Fitting an antibody to an acidic face of a PadR family regulator

How does an antibody grip a surface crowded with charge? This site on a PadR family transcriptional regulator from Haloarculaceae is largely helical and rich in glutamate and aspartate, with scattered arginines and some strand phenylalanines. Its polar groups are comfortable in water, and a binder that covers them has to make up for the water it displaces.

The target sequence is MPPEARRELVLEFVVHHDIPLPPLAIWAGLNRQHRVTFSYRTMQNILSDLVDSGDLFKVDTEKLREGEISEIEGDSSSRRAYYFATEQGIERVENEIDDI

The starting antibody Fv is VH: QVQLTESGPGLVAPSQSLSITCTVSGFPLRRYGVHWVRQPPGKGLEWLVVIDFHNPKHYNSALKSRLSISKDNSKSQVFLKMNSLQTDDTAMYYCARGGTMQYWGQGTTLTVSS VL: DIELTQSPATLSVTPGDSVSLSCRASQSISKYLHWYQQKSHESPRLLIKYASKSESGIPSRFSGSGSGTDFTLSINSVETEDFGMYFCQQDYSVQQTFGGGTKLEIK

Co-folded model of the target and the binder:
Amino acid sequence: MPPEARRELVLEFVVHHDIPLPPLAIWAGLNRQHRVTFSYRTMQNILSDLVDSGDLFKVDTEKLREGEISEIEGDSSSRRAYYFATEQGIERVENEIDDI
Amino acid sequence: QVQLTESGPGLVAPSQSLSITCTVSGFPLRRYGVHWVRQPPGKGLEWLVVIDFHNPKHYNSALKSRLSISKDNSKSQVFLKMNSLQTDDTAMYYCARGGTMQYWGQGTTLTVSS
Amino acid sequence: DIELTQSPATLSVTPGDSVSLSCRASQSISKYLHWYQQKSHESPRLLIKYASKSESGIPSRFSGSGSGTDFTLSINSVETEDFGMYFCQQDYSVQQTFGGGTKLEIK
Repeated sequence: MPPEARRELVLEFVVHHDIPLPPLAIWAGLNRQHRVTFSYRTMQNILSDLVDSGDLFKVDTEKLREGEISEIEGDSSSRRAYYFATEQGIERVENEIDDI
Repeated sequence: QVQLTESGPGLVAPSQSLSITCTVSGFPLRRYGVHWVRQPPGKGLEWLVVIDFHNPKHYNSALKSRLSISKDNSKSQVFLKMNSLQTDDTAMYYCARGGTMQYWGQGTTLTVSS
Repeated sequence: DIELTQSPATLSVTPGDSVSLSCRASQSISKYLHWYQQKSHESPRLLIKYASKSESGIPSRFSGSGSGTDFTLSINSVETEDFGMYFCQQDYSVQQTFGGGTKLEIK
């Protein structure tokens, strides 16, 4: 699977589920739905790249417990970070679906 | 239906701060992000900042130390603040909605002059 | 930051001519390149998103192509209403940038 296709697969999964997800849940879902040809480490790197590009953000889990989805502030050392799509990320997936 | 309207002070002295408001209608701010973009007279477009619908913020790195963005979803307003204004901050300031900037306000002119 | 270089800076044409406007990125931005039109005294208008997808309501004479670093906006049979500024913009990076613009003017 080409690198760009891997990135799109991960982003599409997060967008379509439309809830904050931790890396392990994303990994389990991808493996259940696809024959994944990349490692868990590669998926974590893709998640980081999608945050850096502004397509995903890391969710503040304390605010999430209060029912609020918002970006985590400051340095997050947690490997249990939750990821959610930005409007930009959602639009990228929606425009791929509208390709005919 | 979708409308964005910028309002600001028009004229500001150097070293002061700018506060501009983008008032939106026809969509809820809890579902859509807003960008700020400026254009000096006779020049090109410069992207300043975006606030996503869930509040992630990204700033133009060259201006980050002087910029802040916030919003009030219930009032349908987005607020841009810029500190330490200089004459080269003179520009038309636009707000725009979307990941791709589909809808733009009319803009508001800021002149920084003694 | 990703620099977008638009060329030519100015393009003088007669209505009915077909033209191509270039946007070149300093690194690959995949298809994350968008084109805007700005007429005198107006706000920018999104024409083409994701290199080649026309925005709703945009005349079919406008088309976009390219991926990676080289992108083209084509206008087939320019009409008088098309004169103005054209900007490319990328959102591949969180540091979103615009090109310097191409002025399309009447010859």

Residues are numbered sequentially along each chain, not by an antibody convention. All structures and effects here are computed, and none has been checked by experiment. Each candidate is made from the running best and compared with it.

The opening candidate carries heavy-chain G98V in CDR-H3 and is predicted to be very harmful. Gly98 only grazes target Glu87 and Glu91, yet with valine the complex can no longer be modelled confidently. There may be no room for a branched side chain, or the loop may need a backbone shape that glycine adopts easily.

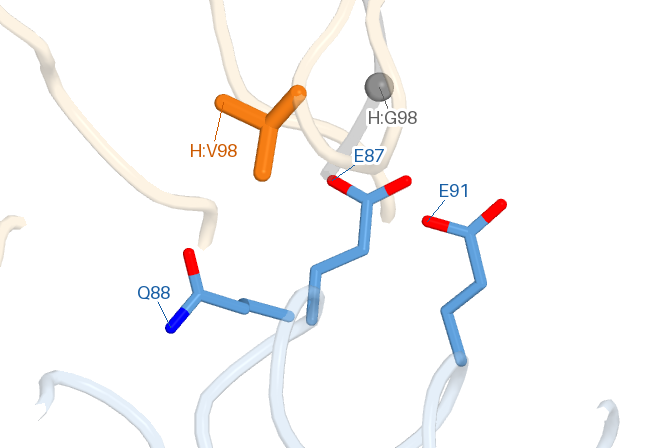
Heavy-chain G98V near target Glu87, Gln88 and Glu91, with the old side chain gray, the new one orange and target residues blue. Only one of the repeated predictions is pictured each time, with dashes for its possible hydrogen bonds; only those that persist from model to model count as bonds in the text.

Heavy-chain G98E, at the same position, also ranks far lower, again without a reliable pose. A carboxylate beside target Glu87 and Glu91 could be repelled, but neutral valine fares badly too, so the simpler inference is that glycine's size or flexibility matters. The starting design remains the running best.

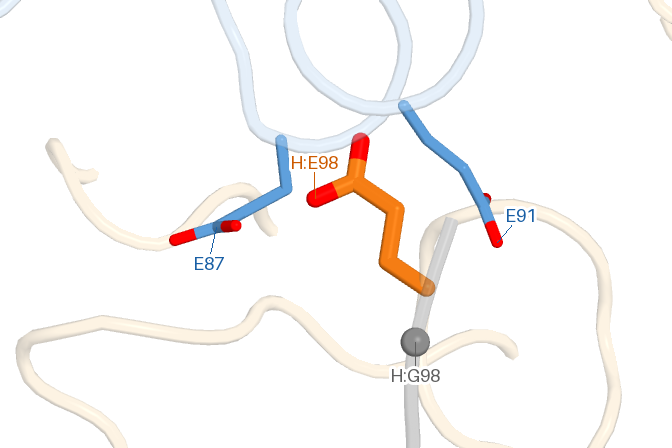
Heavy-chain G98E with target Glu87 and Glu91.

Pairing heavy-chain H54A in CDR-H2 with heavy-chain G99P in CDR-H3 is expected to hurt. His54 rests against target Phe57, Ile69 and Phe84 and hydrogen-bonds to the Ile69 backbone, while the Gly99 backbone bonds to target Glu91. Alanine removes the ring, and proline stiffens the loop and has no amide hydrogen to donate. No trustworthy pose emerges and the blame cannot be divided, so both swaps are set aside.

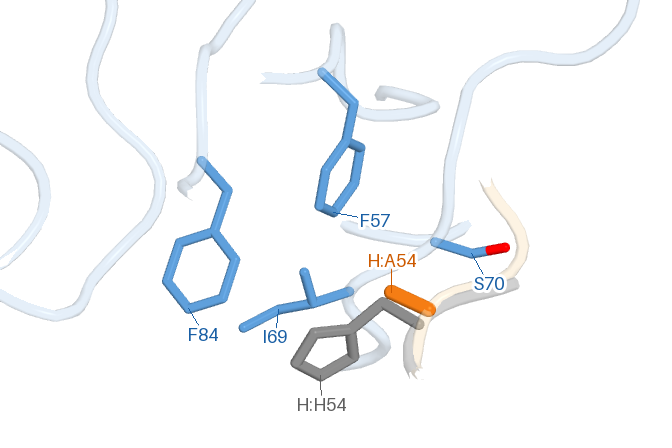
Heavy-chain H54A with target Phe57, Ile69, Ser70 and Phe84.

With light-chain V94G in CDR-L3, predicted binding is improved. Valine leans on target Ser53, whereas glycine just brushes Asp52 and Ser53. Heavy-chain His58 now settles against target Asp52 and Gly54 and bonds to the Val51 backbone, although light-chain Ser30 loses its hydrogen bond to target Glu4. Removing bulk probably lets this end of the target helix seat better. This candidate becomes the running best.

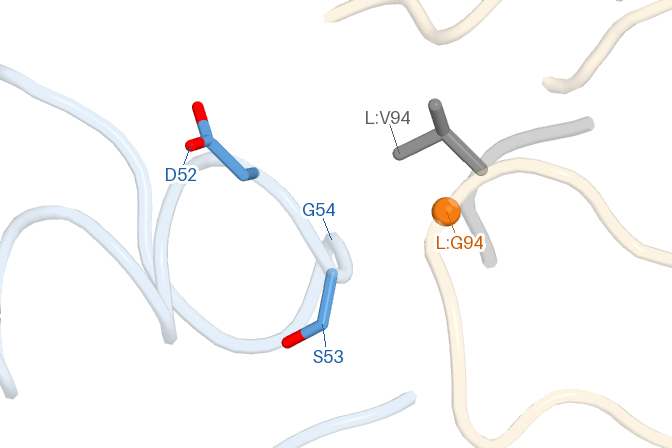
Light-chain V94G with target Asp52, Ser53 and Gly54.

Heavy-chain P56A in CDR-H2 ranks higher and is carried forward. Alanine lies against target Phe57 and Glu71 just as proline does, and heavy-chain His58 shifts its hydrogen bond from the backbone of target Val51 to that of Asp52. So small a change in contacts explains little, though release from proline's backbone constraint may be the benefit.

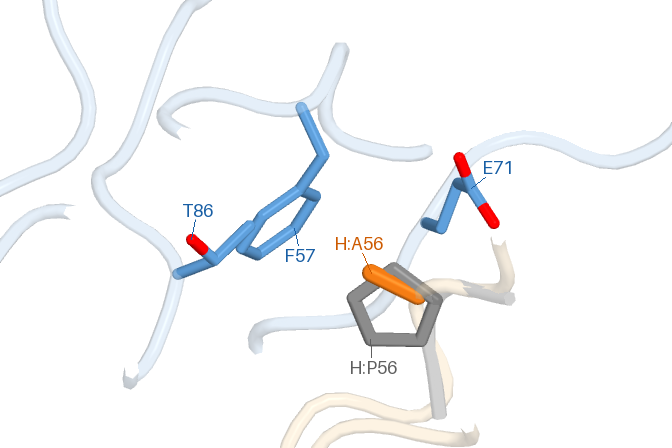
Heavy-chain P56A with target Phe57, Glu71 and Thr86.

Next door, heavy-chain N55G leaves predicted binding essentially unchanged. Asparagine skims target Glu71 and Glu73, and glycine still skims Glu71. The amide seems to contribute little, and the running best keeps Asn55.

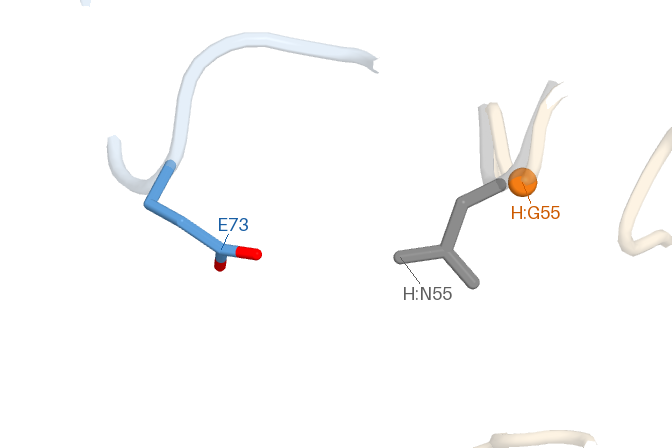
Heavy-chain N55G with target Glu73.

Light-chain Y50R in CDR-L2 is predicted to be harmful and is dropped. Tyrosine lies across target Arg92 and Asn95. Arginine touches and hydrogen-bonds to Asn95 but gives up Arg92, and light-chain Gln96 loses its bond to target Gln88. Acidic as the surface is overall, this spot holds a positive residue, which a flat aromatic ring probably covers better than another cation can.

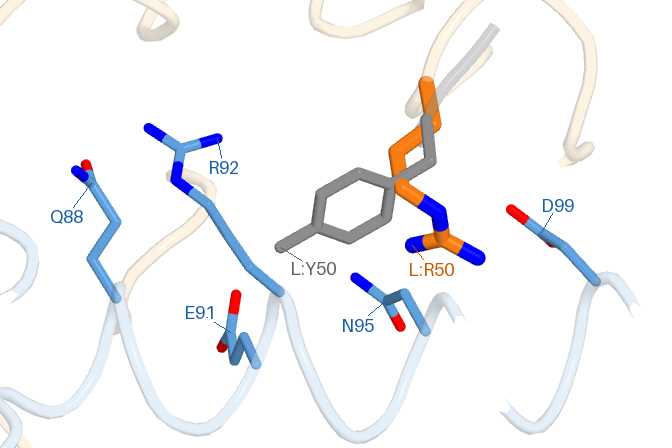
Light-chain Y50R with target Gln88, Glu91, Arg92, Asn95 and Asp99.

Heavy-chain A56Y ranks about level with the running best. Tyrosine keeps alanine's contacts with target Phe57 and Glu71 and reaches Thr86 as well. In exchange, heavy-chain Asp52 comes off Thr86, and heavy-chain His58 lets go of target Asp52. The position evidently has room for a ring, but gains and losses appear to cancel, and Ala56 stays.

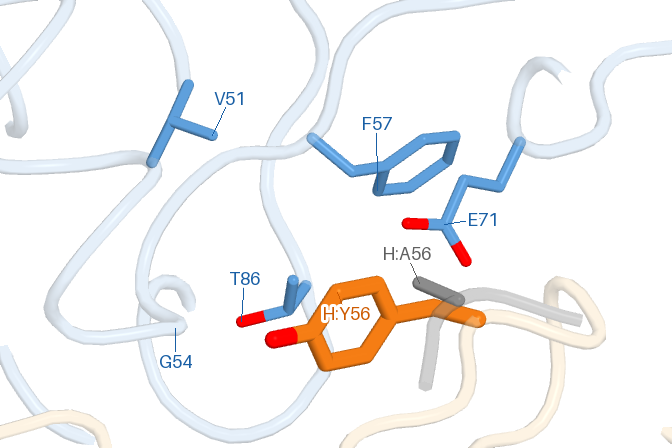
Heavy-chain A56Y with target Gly54, Phe57, Glu71 and Thr86.

The next candidate combines heavy-chain D52F and H54A, both in CDR-H2, and is expected to help. Asp52 touches target Thr86 and bonds to the Glu87 backbone, while phenylalanine spreads over target Gly54, Thr86, Glu87 and Gln88. Ala54 gives up histidine's contacts with target Ile69 and Phe84, keeps Phe57, and makes a backbone-to-backbone hydrogen bond with Glu71. Between them, heavy-chain Phe53 gains packing on target Phe57, Phe84 and Thr86. Heavy-chain Lys57, His58 and Gly99 lose hydrogen bonds, so the pair seems to trade polar contacts for broader aromatic packing. This comparison credits neither swap alone, and both enter the running best.

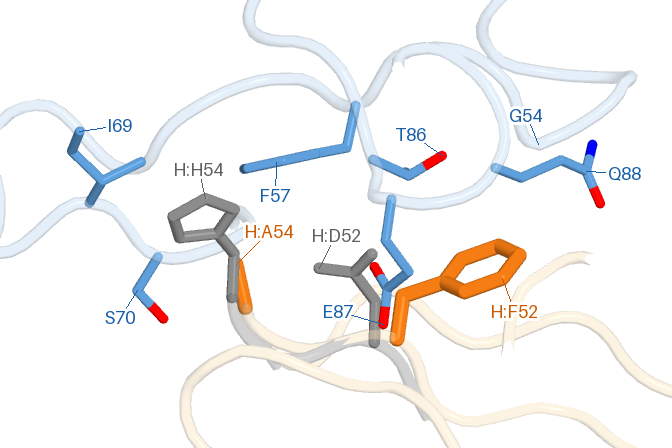
Heavy-chain D52F and H54A with target Gly54, Phe57, Ile69, Thr86, Glu87 and Gln88.

Light-chain S93D and G94R together in CDR-L3 sharply reduce predicted binding. Aspartate, like serine, hardly reaches target Ser53. Arginine presses on target Asp52 and Ser53 and bonds to the backbones of Val51 and Asp52, but heavy-chain Phe52 loses target Gly54 and Gln88, and heavy-chain Phe53 loses Thr86. Bulk at light-chain 94 may pry the aromatic patch away, which would fit the valine result, though the added aspartate could share responsibility. Neither is kept.

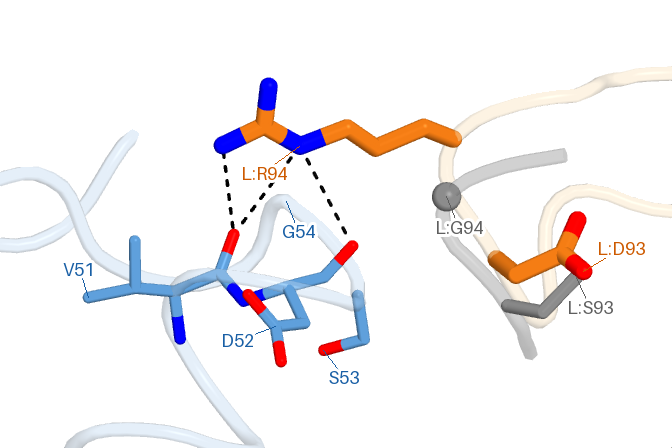
Light-chain S93D and G94R with target Val51, Asp52, Ser53 and Gly54.

Heavy-chain F52D, which restores the starting residue while retaining Ala54, ranks far lower. Aspartate touches target Thr86 and bonds to the Glu87 backbone, but leaves Gly54 and Gln88 and brings its charge close to that of Glu87. Heavy-chain Phe53 loses target Phe57 and its backbone bond to Glu87, and a regained bond from heavy-chain Lys57 to target Glu71 does not compensate. This isolates Phe52 as important in the running best, probably because it covers more surface without charge repulsion.

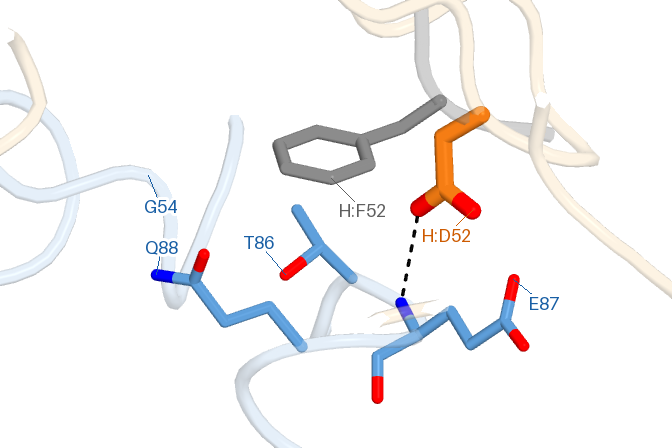
Heavy-chain F52D with target Gly54, Thr86, Glu87 and Gln88.

Light-chain Y32R in CDR-L1 with light-chain D91Y in CDR-L3 is expected to hurt badly. Both original residues hold target Arg92, Tyr32 by lying against it and Asp91 through a salt bridge and a backbone hydrogen bond. The swaps remove the countercharge and introduce a like charge, a plausible reason why no dependable pose is found. Their separate effects are unknown, and both are discarded.

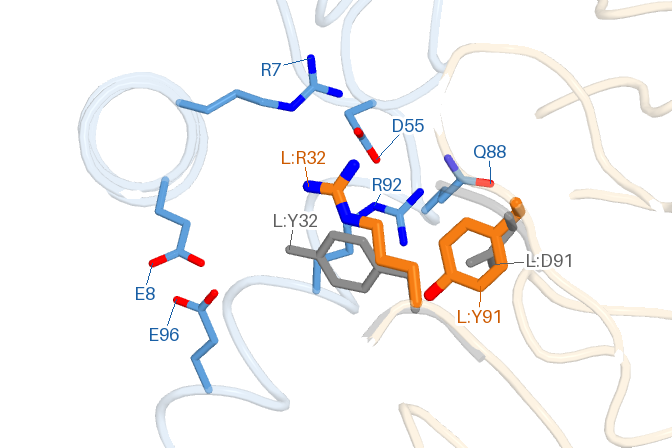
Light-chain Y32R and D91Y, laid onto the earlier design's pose, with target Arg7, Glu8, Gln88, Arg92 and Glu96.

Predicted binding is reduced by light-chain Y92D in CDR-L3. Tyrosine sits loosely by target Glu4, Arg7, Ser53 and Arg92, while aspartate forms a salt bridge with Arg7. Backbone bonds also appear from heavy-chain Gly99 to target Glu91 and from light-chain Gly94 to target Asp52, as heavy-chain Thr100 and light-chain Tyr50 stop packing on Glu91. These contacts do not clearly explain the drop, though the new ion pair may not repay its loss of water. Tyr92 is retained.

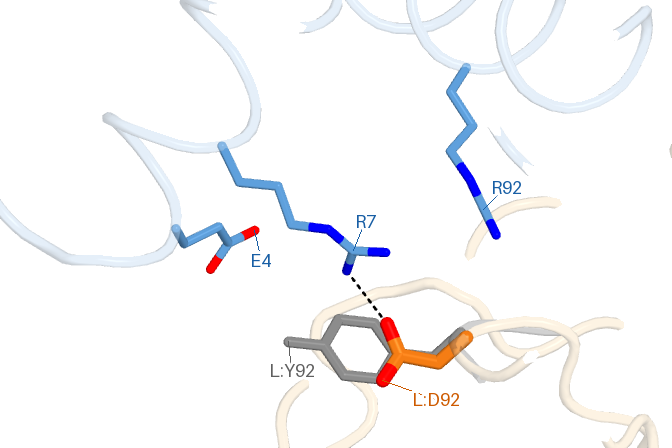
Light-chain Y92D with target Glu4, Arg7 and Arg92.

A candidate with heavy-chain G99R and the light-chain framework swap K49Y is predicted to be strongly harmful. Gly99 lies lightly against target Glu87, Gln88 and Glu91, whereas arginine packs against Gln88 and Glu91 and pairs with the Glu91 charge. Lys49 has no consistent target contact, and tyrosine only brushes target Asn95, to which light-chain Lys53 gains a bond. Meanwhile heavy-chain Thr100 loses its backbone bond and packing with Glu91, and heavy-chain Phe53 slips off target Phe57. Arginine may be displacing CDR-H3, but the framework swap cannot be cleared, and neither goes forward.

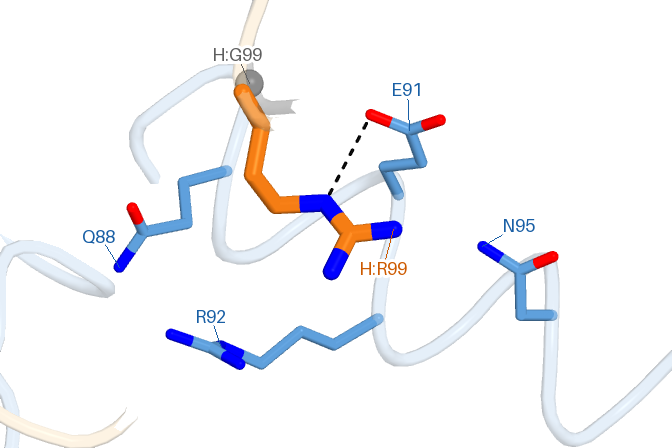
Heavy-chain G99R with target Gln88, Glu91, Arg92 and Asn95.

Light-chain K53M in CDR-L2 is predicted to be harmless, though no improvement. Lysine runs along target Asn95, Asp98 and Asp99, bonding to the Asn95 backbone and forming a salt bridge with Asp99. Methionine keeps only the packing on Asn95. Elsewhere light-chain Tyr92 gains contact with target Glu4, and light-chain Tyr50 loses a bond to target Glu91. The salt bridge seems dispensable, perhaps because water competes for it, but Lys53 stays.

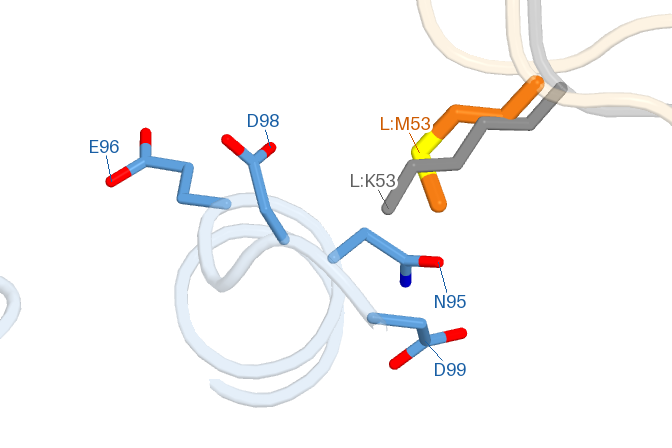
Light-chain K53M with target Asn95, Asp98 and Asp99.

For light-chain S28G in CDR-L1, predicted binding is about the same. Neither residue engages the target consistently, and an added bond from light-chain Lys53 to target Asn95 makes no evident difference. The running best is unaltered.

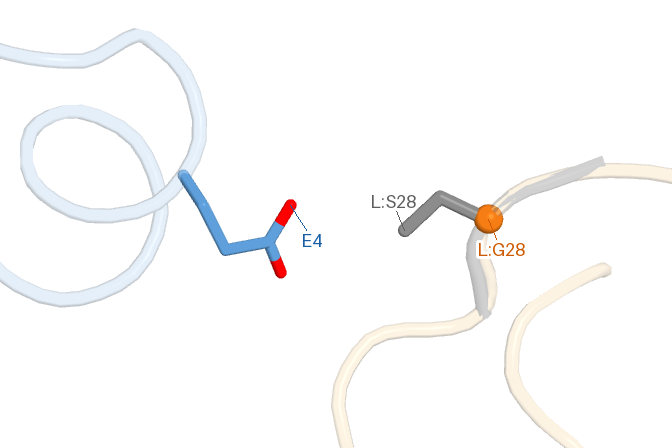
Light-chain S28G with target Glu4.

Heavy-chain R31T in CDR-H1 is predicted to be helpful and joins the running best. Arginine and threonine alike have only glancing contact with target Glu87, but neighbouring heavy-chain Tyr32 now packs against it. Heavy-chain Thr100 and light-chain Tyr50 lose packing on target Glu91, and Tyr50 its hydrogen bond too. The shorter side chain may let Tyr32 settle, although the contacts leave the cause uncertain.

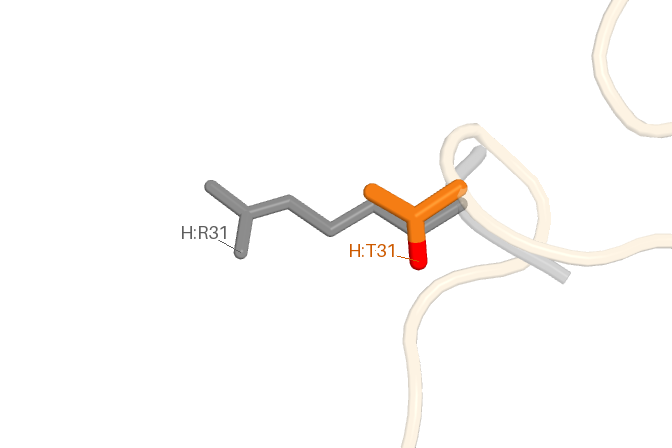
Heavy-chain R31T, with no target residue close enough to be drawn.

The overall best therefore carries heavy-chain R31T, D52F, H54A and P56A with light-chain V94G. It ranks far higher than the start, and its interface is predicted with confidence.

Its sequence is VH: QVQLTESGPGLVAPSQSLSITCTVSGFPLRTYGVHWVRQPPGKGLEWLVVIFFANAKHYNSALKSRLSISKDNSKSQVFLKMNSLQTDDTAMYYCARGGTMQYWGQGTTLTVSS VL: DIELTQSPATLSVTPGDSVSLSCRASQSISKYLHWYQQKSHESPRLLIKYASKSESGIPSRFSGSGSGTDFTLSINSVETEDFGMYFCQQDYSGQQTFGGGTKLEIK

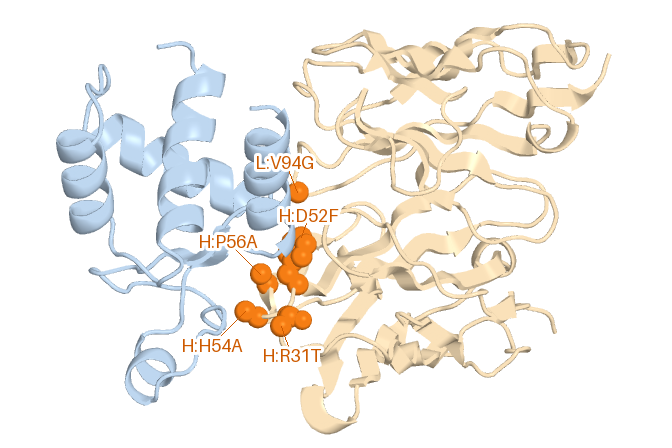
The whole final complex, with the target pale blue, the binder pale orange and side chains that differ from the start as orange spheres.

The predictions favor an aromatic patch beside a few well-placed polar contacts. Heavy-chain Phe52 and Phe53 cover the target from Gly54 and Phe57 across to Phe84 and Thr86 through Gln88, with the clearest evidence for Phe52. Alanine at heavy-chain 54 suits that arrangement but is untested alone, and heavy-chain 56 does better without proline. Along the target helix, the heavy-chain Gly33 backbone bonds to Glu87 and heavy-chain Thr100 to Glu91, while target Arg92 appears to want the rings of light-chain Tyr32 and Tyr50 and the carboxylate of light-chain Asp91.

They also favor glycine at heavy-chain 98 and light-chain 94, threonine over arginine at heavy-chain 31 and, on the weaker evidence of paired swaps, glycine at heavy-chain 99. The things to avoid are bulk at those glycines, an acid beside target Glu87, a cation beside target Arg92, and charge added merely to make an ion pair. The new salt bridges to target Arg7 and Glu91 both come in lower-ranking candidates, and giving up the one from light-chain Lys53 to target Asp99 has little predicted cost.